User: The target is the bacterial UPF0102 protein KDI11_04510.

Target sequence: MSRPVKEAAYQRGVAAEQVAARYLQRQGYKILEQRYKTRVGEIDLIVRRGEMLVFVEVKAHKDPESALYAVTPRTRRRIEAAAGQYLADHEEVCGFSMRFDVIVVPPESLAESLKEKRNLLGADRERLLHHLDNAWLSGQ

Starting minibinder: MIQISPTLRLDKGPARLGRFVVDFTDRHGRRREVSLAVEGFPLDDPAAIAEYAAIAERIARRKARE

Predicted starting complex, target first:
């Protein structure tokens, strides 16, 4: 019976993925998929830049080190399984380099995005978006 | 590009992106790198640079043991 709580959590998840997607687009990536779901796993974002294919996990978290702990071995294996399905279904990316990334979106950055207010002058370290390239290797 | 240590550099990117790149050798002896990119990073703040360099190095050390 806590529909407002579940709706707010859902909106925060969507907001974090949208922030990550906009960041990736600013960095020259093209978004291929959002919330790519298979029987064996799900990937938050699938993007490419040139012949580099990147599978992205988005974490709403305050810092990048702790966020990596939150991406468990089980979660990594599920993402890798879903990536395998994507590759099987998309021959056009055969031969691309592949990477698994984590993007960490601080809660304060989400609140700012939802309110559409500009960040304060200078960097607030707790509000910075963090992008961990090559966050783990396949089969780890 | 700012070389912070033999294995760690800070690269500048668009939109005030600071990219901390750490080279390491994995447990199989292969040369790898990990990078931590921070959007909106204060590239002229030595304390912030030191803080995030330490974070990137800790992440790389953990990855080297995996």
């Amino acid at each position: 019976m806590s529909r407002p709580v579940k709706e707010a959590a859902y909106q925060r998840g969507v907001a974090a993925e949208q922030v990550a997607a906009r960041y990736l687009q600013r960095q020259g990536y093209k978004i291929l998929e959002q919330r790519y779901k298979t029987r064996v796993g799900e990937i938050d974002l699938i993007v490419r830049r040139g012949e580099m294919l990147v599978f992205v996990e988005v974490k709403a978290h305050k810092d990048p080190e702790s966020a990596l702990y939150a991406v468990t071995p089980r979660t990594r294996r599920r993402i890798e399984a879903a990536a395998g399905q994507y590759l099987a279904d998309h021959e056009e990316v055969c031969g691309f380099s592949m990477r698994f990334d984590v993007i960490v979106v601080p809660p304060e950055s989400l609140a700012e995005s939802l309110k559409e207010k500009r960040n304060l002058l200078g960097a607030d370290r707790e509000r910075l978006l963090h992008h961990l390239d090559n966050a783990w290797l396949s089969g780890q | 590009m700012i070389q912070i240590s033999p294995t760690l550099r800070l690269d500048k990117g668009p939109a005030r992106l600071g990219r901390f790149v750490v080279d390491f050798t994995d447990r199989h002896g292969r040369r790898r790198e990990v990078s931590l990119a921070v959007e909106g990073f204060p590239l002229d703040d030595p304390a912030a640079i030191a803080e995030y360099a330490a974070i990137a190095e800790r992440i790389a050390r953990r990855k080297a043991r995996e």

All structures and effects on binding here are computed, not measured in an experiment.

What do L36A, in the binder's fourth strand, and Y52R, in its helix, do together?

Model: They are predicted to weaken binding. One trims a hydrophobic side chain and the other replaces an aromatic ring with a positive charge. Neither design can be placed reliably on the target, so contacts cannot explain the difference. The starting design remains the parent, the best so far and the basis for the next variant.

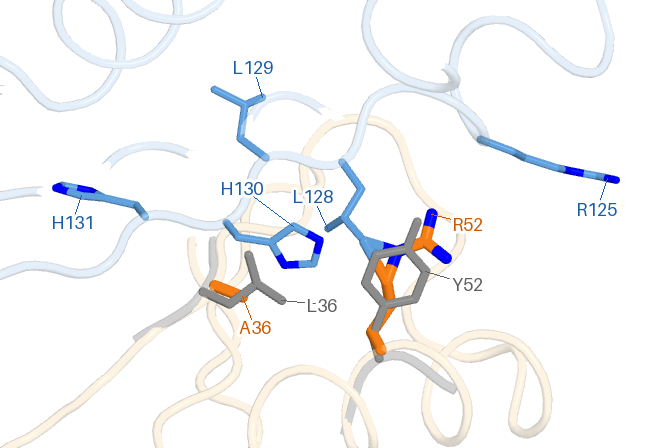
Y52R and L36A near target Arg125 and Leu128 to His131, with the parent overlaid on the variant's pose, old side chains gray, new ones orange and target residues blue. These views use one predicted model apiece and draw its polar contacts as dashes; the text goes by what most predictions agree on, which may be fewer bonds.

User: What about A37T in the fourth strand with P42F in the following loop?

Model: This pair is predicted to weaken binding. Both substitutions add bulk, but the binder's placement is still uncertain, leaving no structural explanation. Neither is kept.

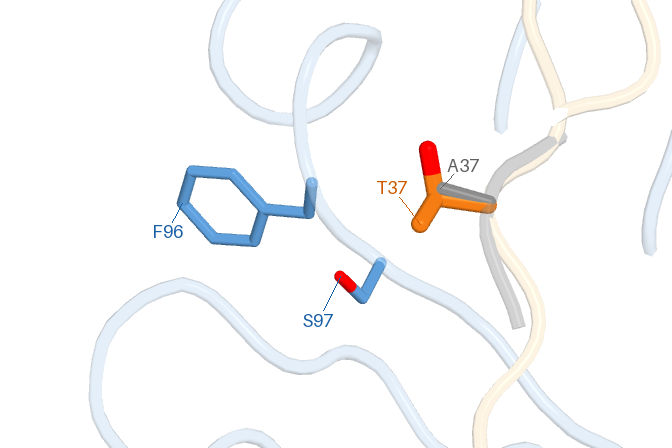
A37T near target Phe96 and Ser97, with the parent overlaid on the variant's pose.

User: And E39T, just past the fourth strand?

Model: E39T is predicted to strengthen binding greatly, and the binder now adopts a well-defined pose. Its Thr39 rests against target Tyr23 and hydrogen-bonds to the backbone of target Arg127 and Leu129, while its own backbone pairs with that of Leu129. A short side chain bearing a hydroxyl probably suits this close approach to the target's loop better than a long, charged glutamate. This variant becomes the parent.

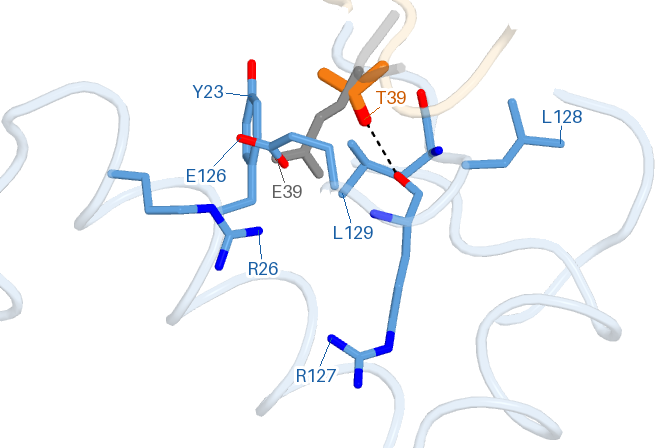
E39T among target Tyr23, Arg26 and Glu126 to Leu129.

User: What does L17E do in the third strand?

Model: It is predicted to weaken binding sharply. Binder Leu17 only grazes target Tyr23 and Gln27, whereas Glu17 hydrogen-bonds to Gln27. That bond apparently cannot replace what leucine's shape and nonpolar surface provide, so Leu17 stays.

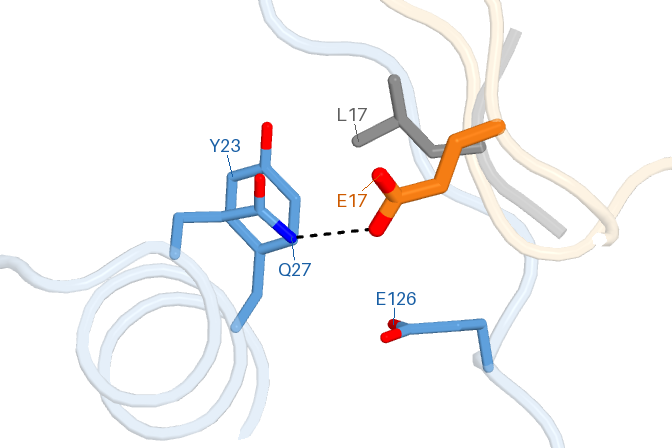
L17E beside target Tyr23, Gln27 and Glu126.

User: How about A15V in a loop with R32V in the fourth strand?

Model: Together they are predicted to weaken binding substantially. In the parent, Ala15 lies against target Glu126 and Arg32 against target Leu137. Neither valine keeps a consistent contact, and the binder docks differently. Valine may lack the reach needed at position 32, but the two effects cannot be separated.

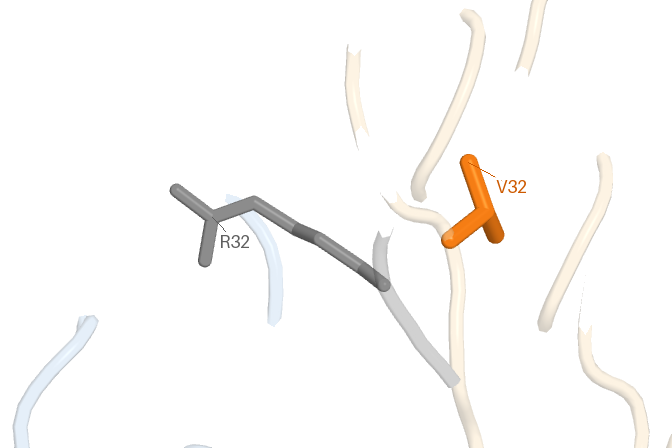
R32V, with the parent overlaid on the variant's pose and no target residue near enough to draw.

User: What if L17E is combined with V38N in the fourth strand?

Model: The combination is predicted to weaken binding greatly. Binder Glu17 again bonds to target Gln27, but sits near the like charge of target Glu126. Binder Asn38 hydrogen-bonds to target His130, where valine offered nonpolar contact. Elsewhere, binder Leu36 meets target Pro64, while Thr39 loses a hydrogen bond to the backbone of target Leu129 and Ile59 leaves target Leu68. Since L17E is already costly alone, the share due to V38N is unclear.

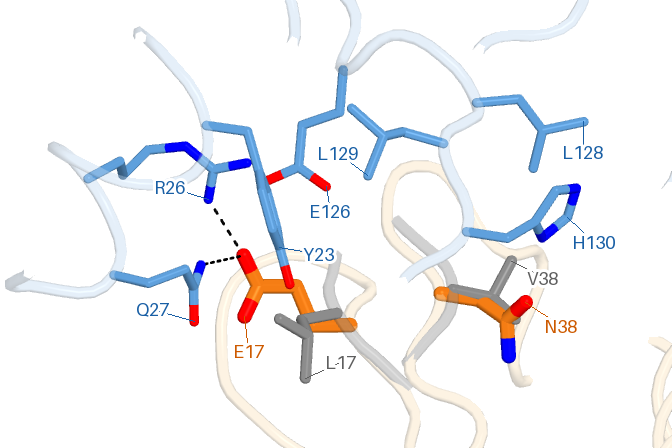
V38N and L17E with target residues including Tyr23, Gln27, Glu126 and His130.

User: What happens with Y52E in the helix?

Model: Y52E is predicted to weaken binding severely. Binder Tyr52 leans on target His130, and with glutamate there the binder has no dependable placement. This suggests that the broad aromatic ring matters, as a partner for the histidine or as support for the binder's fold.

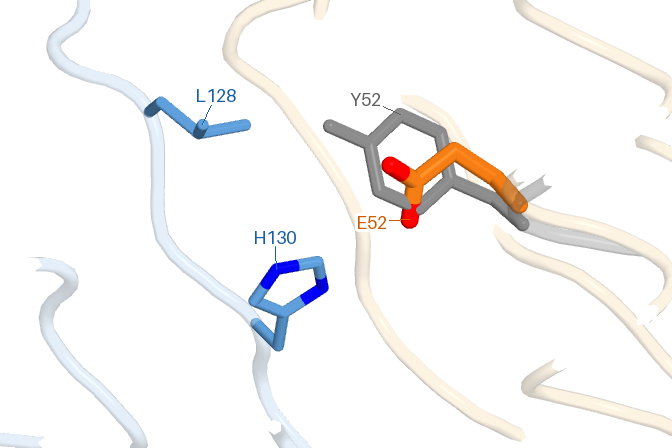
Y52E near target Leu128 and His130, with the variant overlaid on the parent's pose.

User: And S35Y in the fourth strand together with T39W?

Model: These are predicted to weaken binding by a wide margin. The parent's Ser35 lies against target Asp133, backbone bonded to backbone, and its Thr39 is fastened to the target's loop at Arg127 and Leu129. The variant has no reliable pose. Large rings may crowd these close approaches, and tryptophan also lacks threonine's hydroxyl, but neither substitution is isolated.

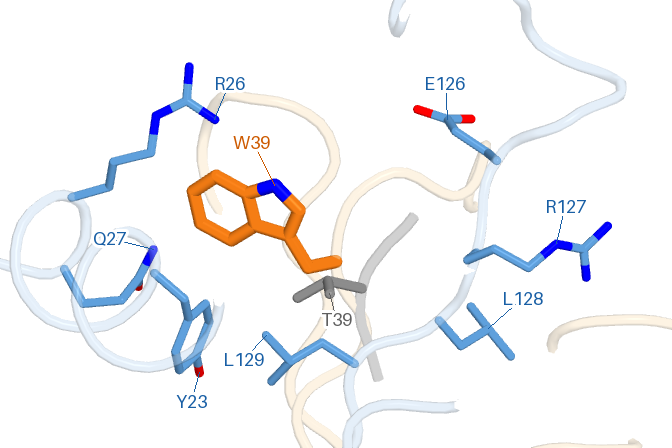
T39W among target Tyr23, Arg26, Gln27 and Glu126 to Leu129.

User: How does V38I fare with R62L in the helix?

Model: The pair is predicted to weaken binding. Binder Val38 sits against target His130, while Ile38 only skims Leu128, Leu129 and His130. Binder Leu62 keeps arginine's contact with target Tyr69 and adds Glu65. Binder Leu36 and Ile59 also reach target Pro64, and binder Glu66 forms a salt bridge with target Arg76. With these gains, the contacts do not readily explain the result, though a poorer fit at His130 may contribute.

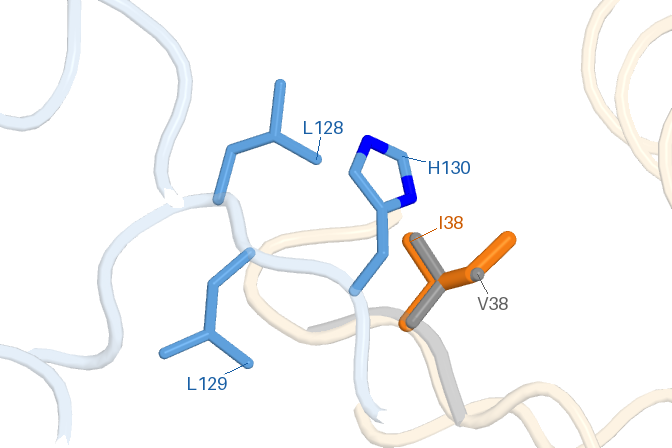
V38I beside target Leu128, Leu129 and His130.

User: What does L17I do?

Model: It is predicted to weaken binding greatly, and the pose becomes uncertain. Binder Leu17's light touch on target Tyr23 and Gln27 hardly accounts for that. Isoleucine is similarly hydrophobic but branches closer to the backbone, so shape may matter here, perhaps within the binder itself.

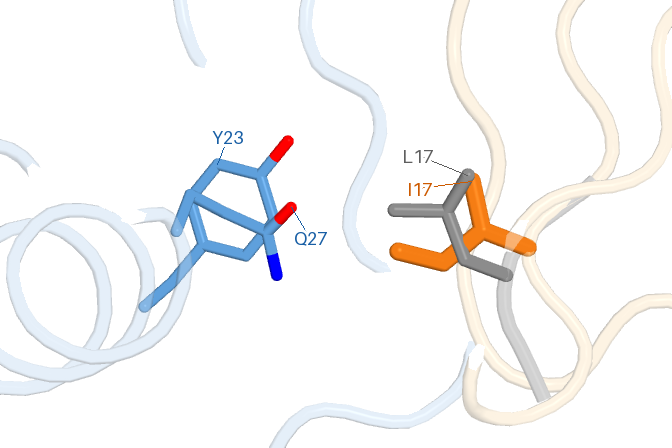
L17I beside target Tyr23 and Gln27.

User: What about R19Y in the third strand with R62T?

Model: This variant is predicted to weaken binding sharply. The parent's Arg19 forms a salt bridge with target Asp133, and its Arg62 lies along target Tyr69. Tyrosine cannot supply the charge and threonine has much less reach, so either could be why the binder no longer settles into a clear position.

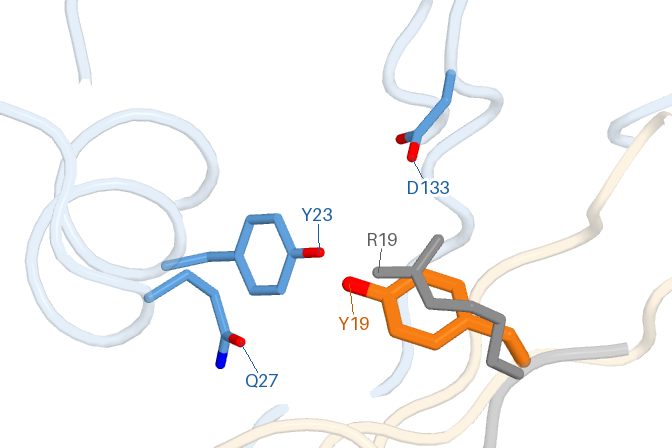
R19Y near target Tyr23, Gln27 and Asp133, with the variant overlaid on the parent's pose.

User: And A15D with L17K?

Model: They are predicted to weaken binding substantially. Charges replace binder Ala15, which contacts target Glu126, and binder Leu17, at the edge of target Tyr23 and Gln27. No trustworthy pose shows what the new residues do. Losing leucine is a plausible cause, given the other variants at position 17, but Asp15 may contribute.

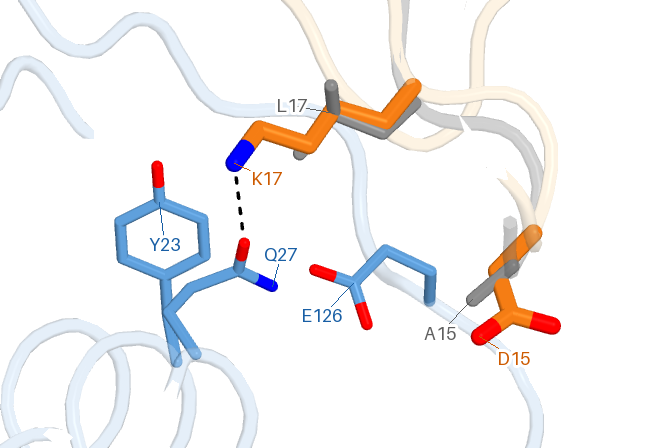
L17K and A15D near target Tyr23, Gln27 and Glu126.

User: What does R19Y do on its own?

Model: Alone, it is predicted to weaken binding greatly. The charge that pairs with target Asp133 is gone, and the binder's placement is again unresolved. R19Y is therefore enough for a large loss without R62T, which suggests that the salt bridge helps hold the binder in position.

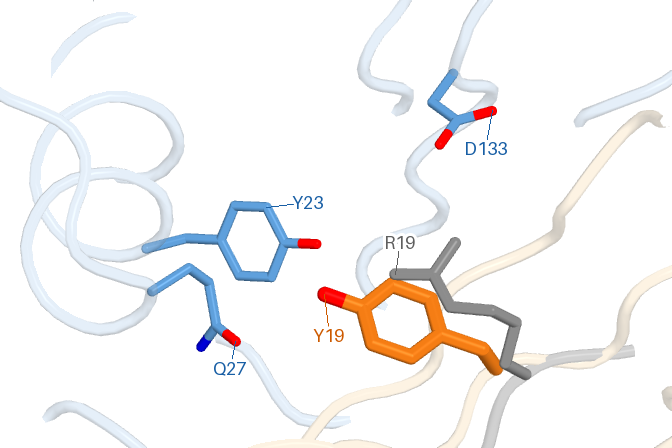
R19Y beside target Tyr23, Gln27 and Asp133.

User: How about G18A in the third strand and G40A in the loop after the fourth?

Model: Adding these methyl groups is predicted to weaken binding severely. Binder residue 18 has no stable target contact in either form. Binder Gly40 brushes target Glu126, Arg127 and Leu128, while Ala40 brushes Arg125, Glu126 and Leu128. The binder shifts, losing Thr39's bond to the backbone of target Arg127, Ile55's contact with target Pro64 and Ile59's with target Leu68. The effect may be indirect, through the binder's own packing. The parent still carries only E39T.

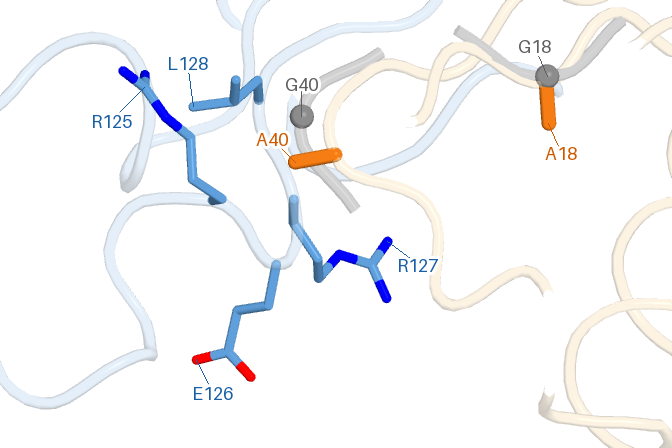
G40A and G18A with target Arg125 to Leu128.

User: What if G40A is paired with A15E?

Model: That pairing is predicted to strengthen binding. Binder Ala40 now nestles against target Leu128, which glycine only grazes, while Glu15 gives up alanine's steady contact with target Glu126. Binder Tyr52 gains a hydrogen bond to target His130, Thr39 meets target Glu126, and Leu36 reaches target Pro64 as binder Ile55 leaves it.

The methyl group against leucine is a plausible benefit, though neither substitution is isolated. The result also points toward G18A as the likelier problem in the previous variant. A15E and G40A both join the parent.

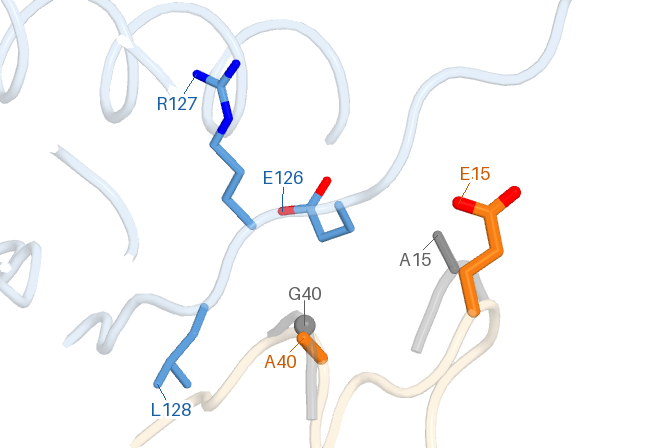
G40A and A15E with target Glu126, Arg127 and Leu128.

User: What do T39S and, in the helix, I59Y do?

Model: They are predicted to weaken binding greatly. Binder Ser39 preserves threonine's contacts. Binder Ile59, however, sits against target Glu65 and Leu68, whereas Tyr59 lies on target Leu132 and hydrogen-bonds to the backbone of Ala135. Binder Glu15 also approaches the like charge of target Glu126, and Leu36 loses target Pro64, although Leu17 settles against target Tyr23 and Ser35 trades packing for a hydrogen bond with target Asp133. The altered contacts make I59Y the stronger suspect, without clearing T39S.

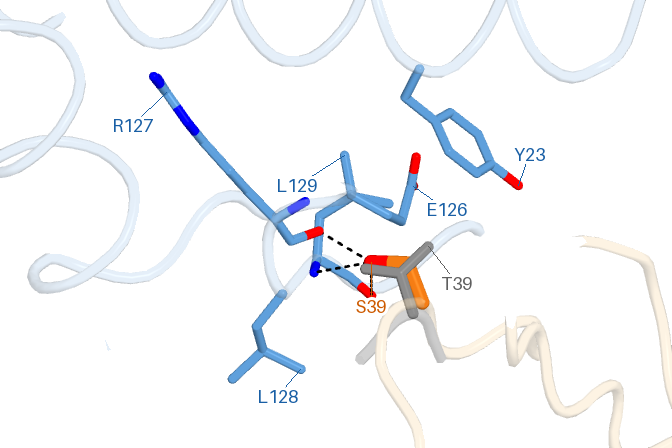
T39S among target Tyr23 and Glu126 to Leu129.

User: And R32P with Y52P?

Model: The prolines are predicted to weaken binding drastically. They remove binder Arg32's side chain from target Leu137 and binder Tyr52's ring and hydroxyl from target His130, and no clear pose remains. Proline restricts the backbone and lacks an amide hydrogen, so it may also disrupt the strand and the helix.

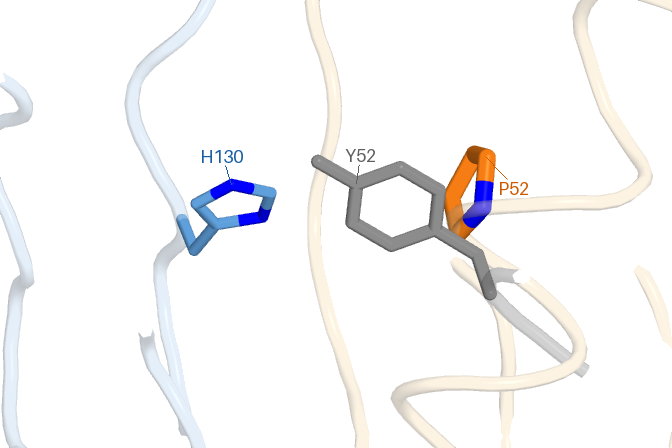
Y52P beside target His130.

User: What about E33R and V34F, neighbors in the fourth strand?

Model: These substitutions are predicted to strengthen binding. Neither original residue contacts the target consistently, while Arg33 lightly touches target Asn134 and Phe34 skims target Asp133 and Asn134. Next door, binder Ser35 exchanges packing against target Asp133 for additional hydrogen bonding to it, and binder Leu36 loses target Pro64. The gain may come from a better seated strand, but cannot be assigned to either substitution. Both enter the parent.

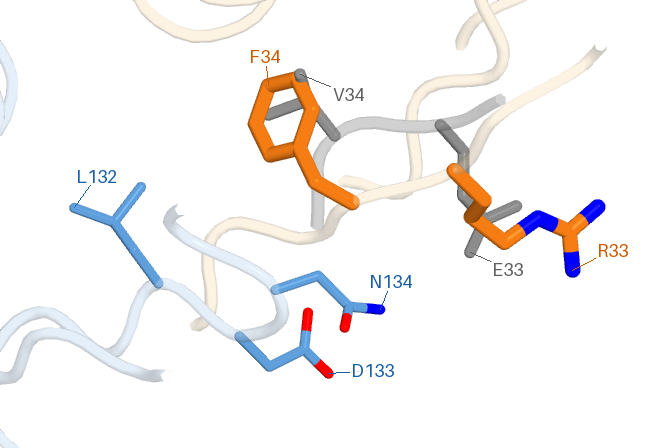
V34F and E33R beside target Leu132, Asp133 and Asn134.

User: How does E15H fare with E66I at the binder's C-terminus?

Model: The pair is predicted to weaken binding. The parent's Glu15 has a glancing contact with target Glu126, as does its Glu66 with target Tyr69 and Arg76. Neither replacement holds a contact, and binder Ile59 loses target Leu68. That loss, or removing a negative charge near target Arg76, could contribute. The parent stands.

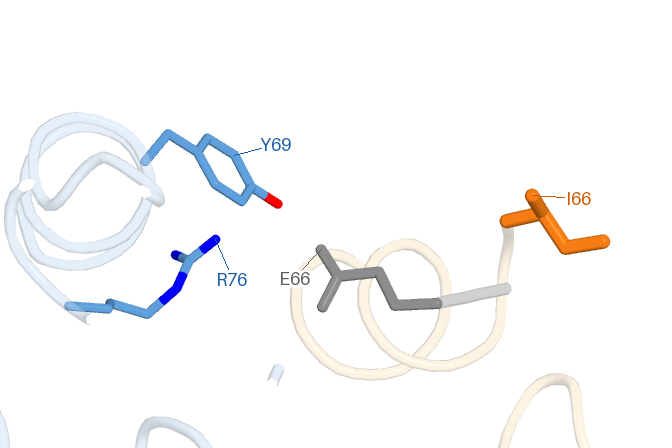
E66I near target Tyr69 and Arg76.

User: Which design comes out best overall, and what does this target want from a binder?

Model: The best carries A15E, E33R, V34F, E39T and G40A. It has a confidently modelled interface and is predicted to bind far more strongly than the starting design.

Final sequence: MIQISPTLRLDKGPERLGRFVVDFTDRHGRRRRFSLAVTAFPLDDPAAIAEYAAIAERIARRKARE

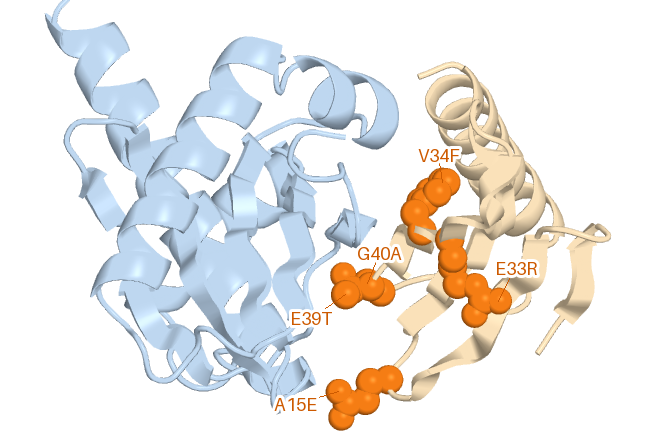
The whole final complex, with the target pale blue, the binder pale orange and side chains that differ from the start as orange spheres.

The predictions favor a binder strand that pairs with the target's strand, here through backbone bonds from binder Ser35 to target Asp133 and from binder Ala37 to target His131. Nonpolar Leu36 and Val38 on the binder cover target His130, with Leu36 also reaching Leu132. Just beyond, binder position 39 favors a short hydroxyl-bearing side chain that can bond to the target's loop backbone, with threonine giving the clearest single gain. Alanine fits at position 40, against target Leu128, when accompanied by Glu15.

Around that strand, the predictions favor a positive Arg19 opposite target Asp133, an aromatic Tyr52 on target His130, and leucine at binder position 17. Other modelled contacts are not tested individually: binder Arg32 on target Leu137, Ile59 on target Glu65 and Leu68, Arg62 on target Tyr69, Arg58 in a salt bridge with target Glu65, and Lys63 bonding to the backbone of target Asn134 and Ala135.

The predictions disfavor glutamate at binder position 39 and every replacement tried for Leu17, Arg19 or Tyr52. Paired substitutions also caution against large rings at 35, 39 and 59, replacing Gly18 or Val38, and prolines in the strand or helix. A new contact alone is a poor guide, since several variants gain one and are still predicted to bind more weakly.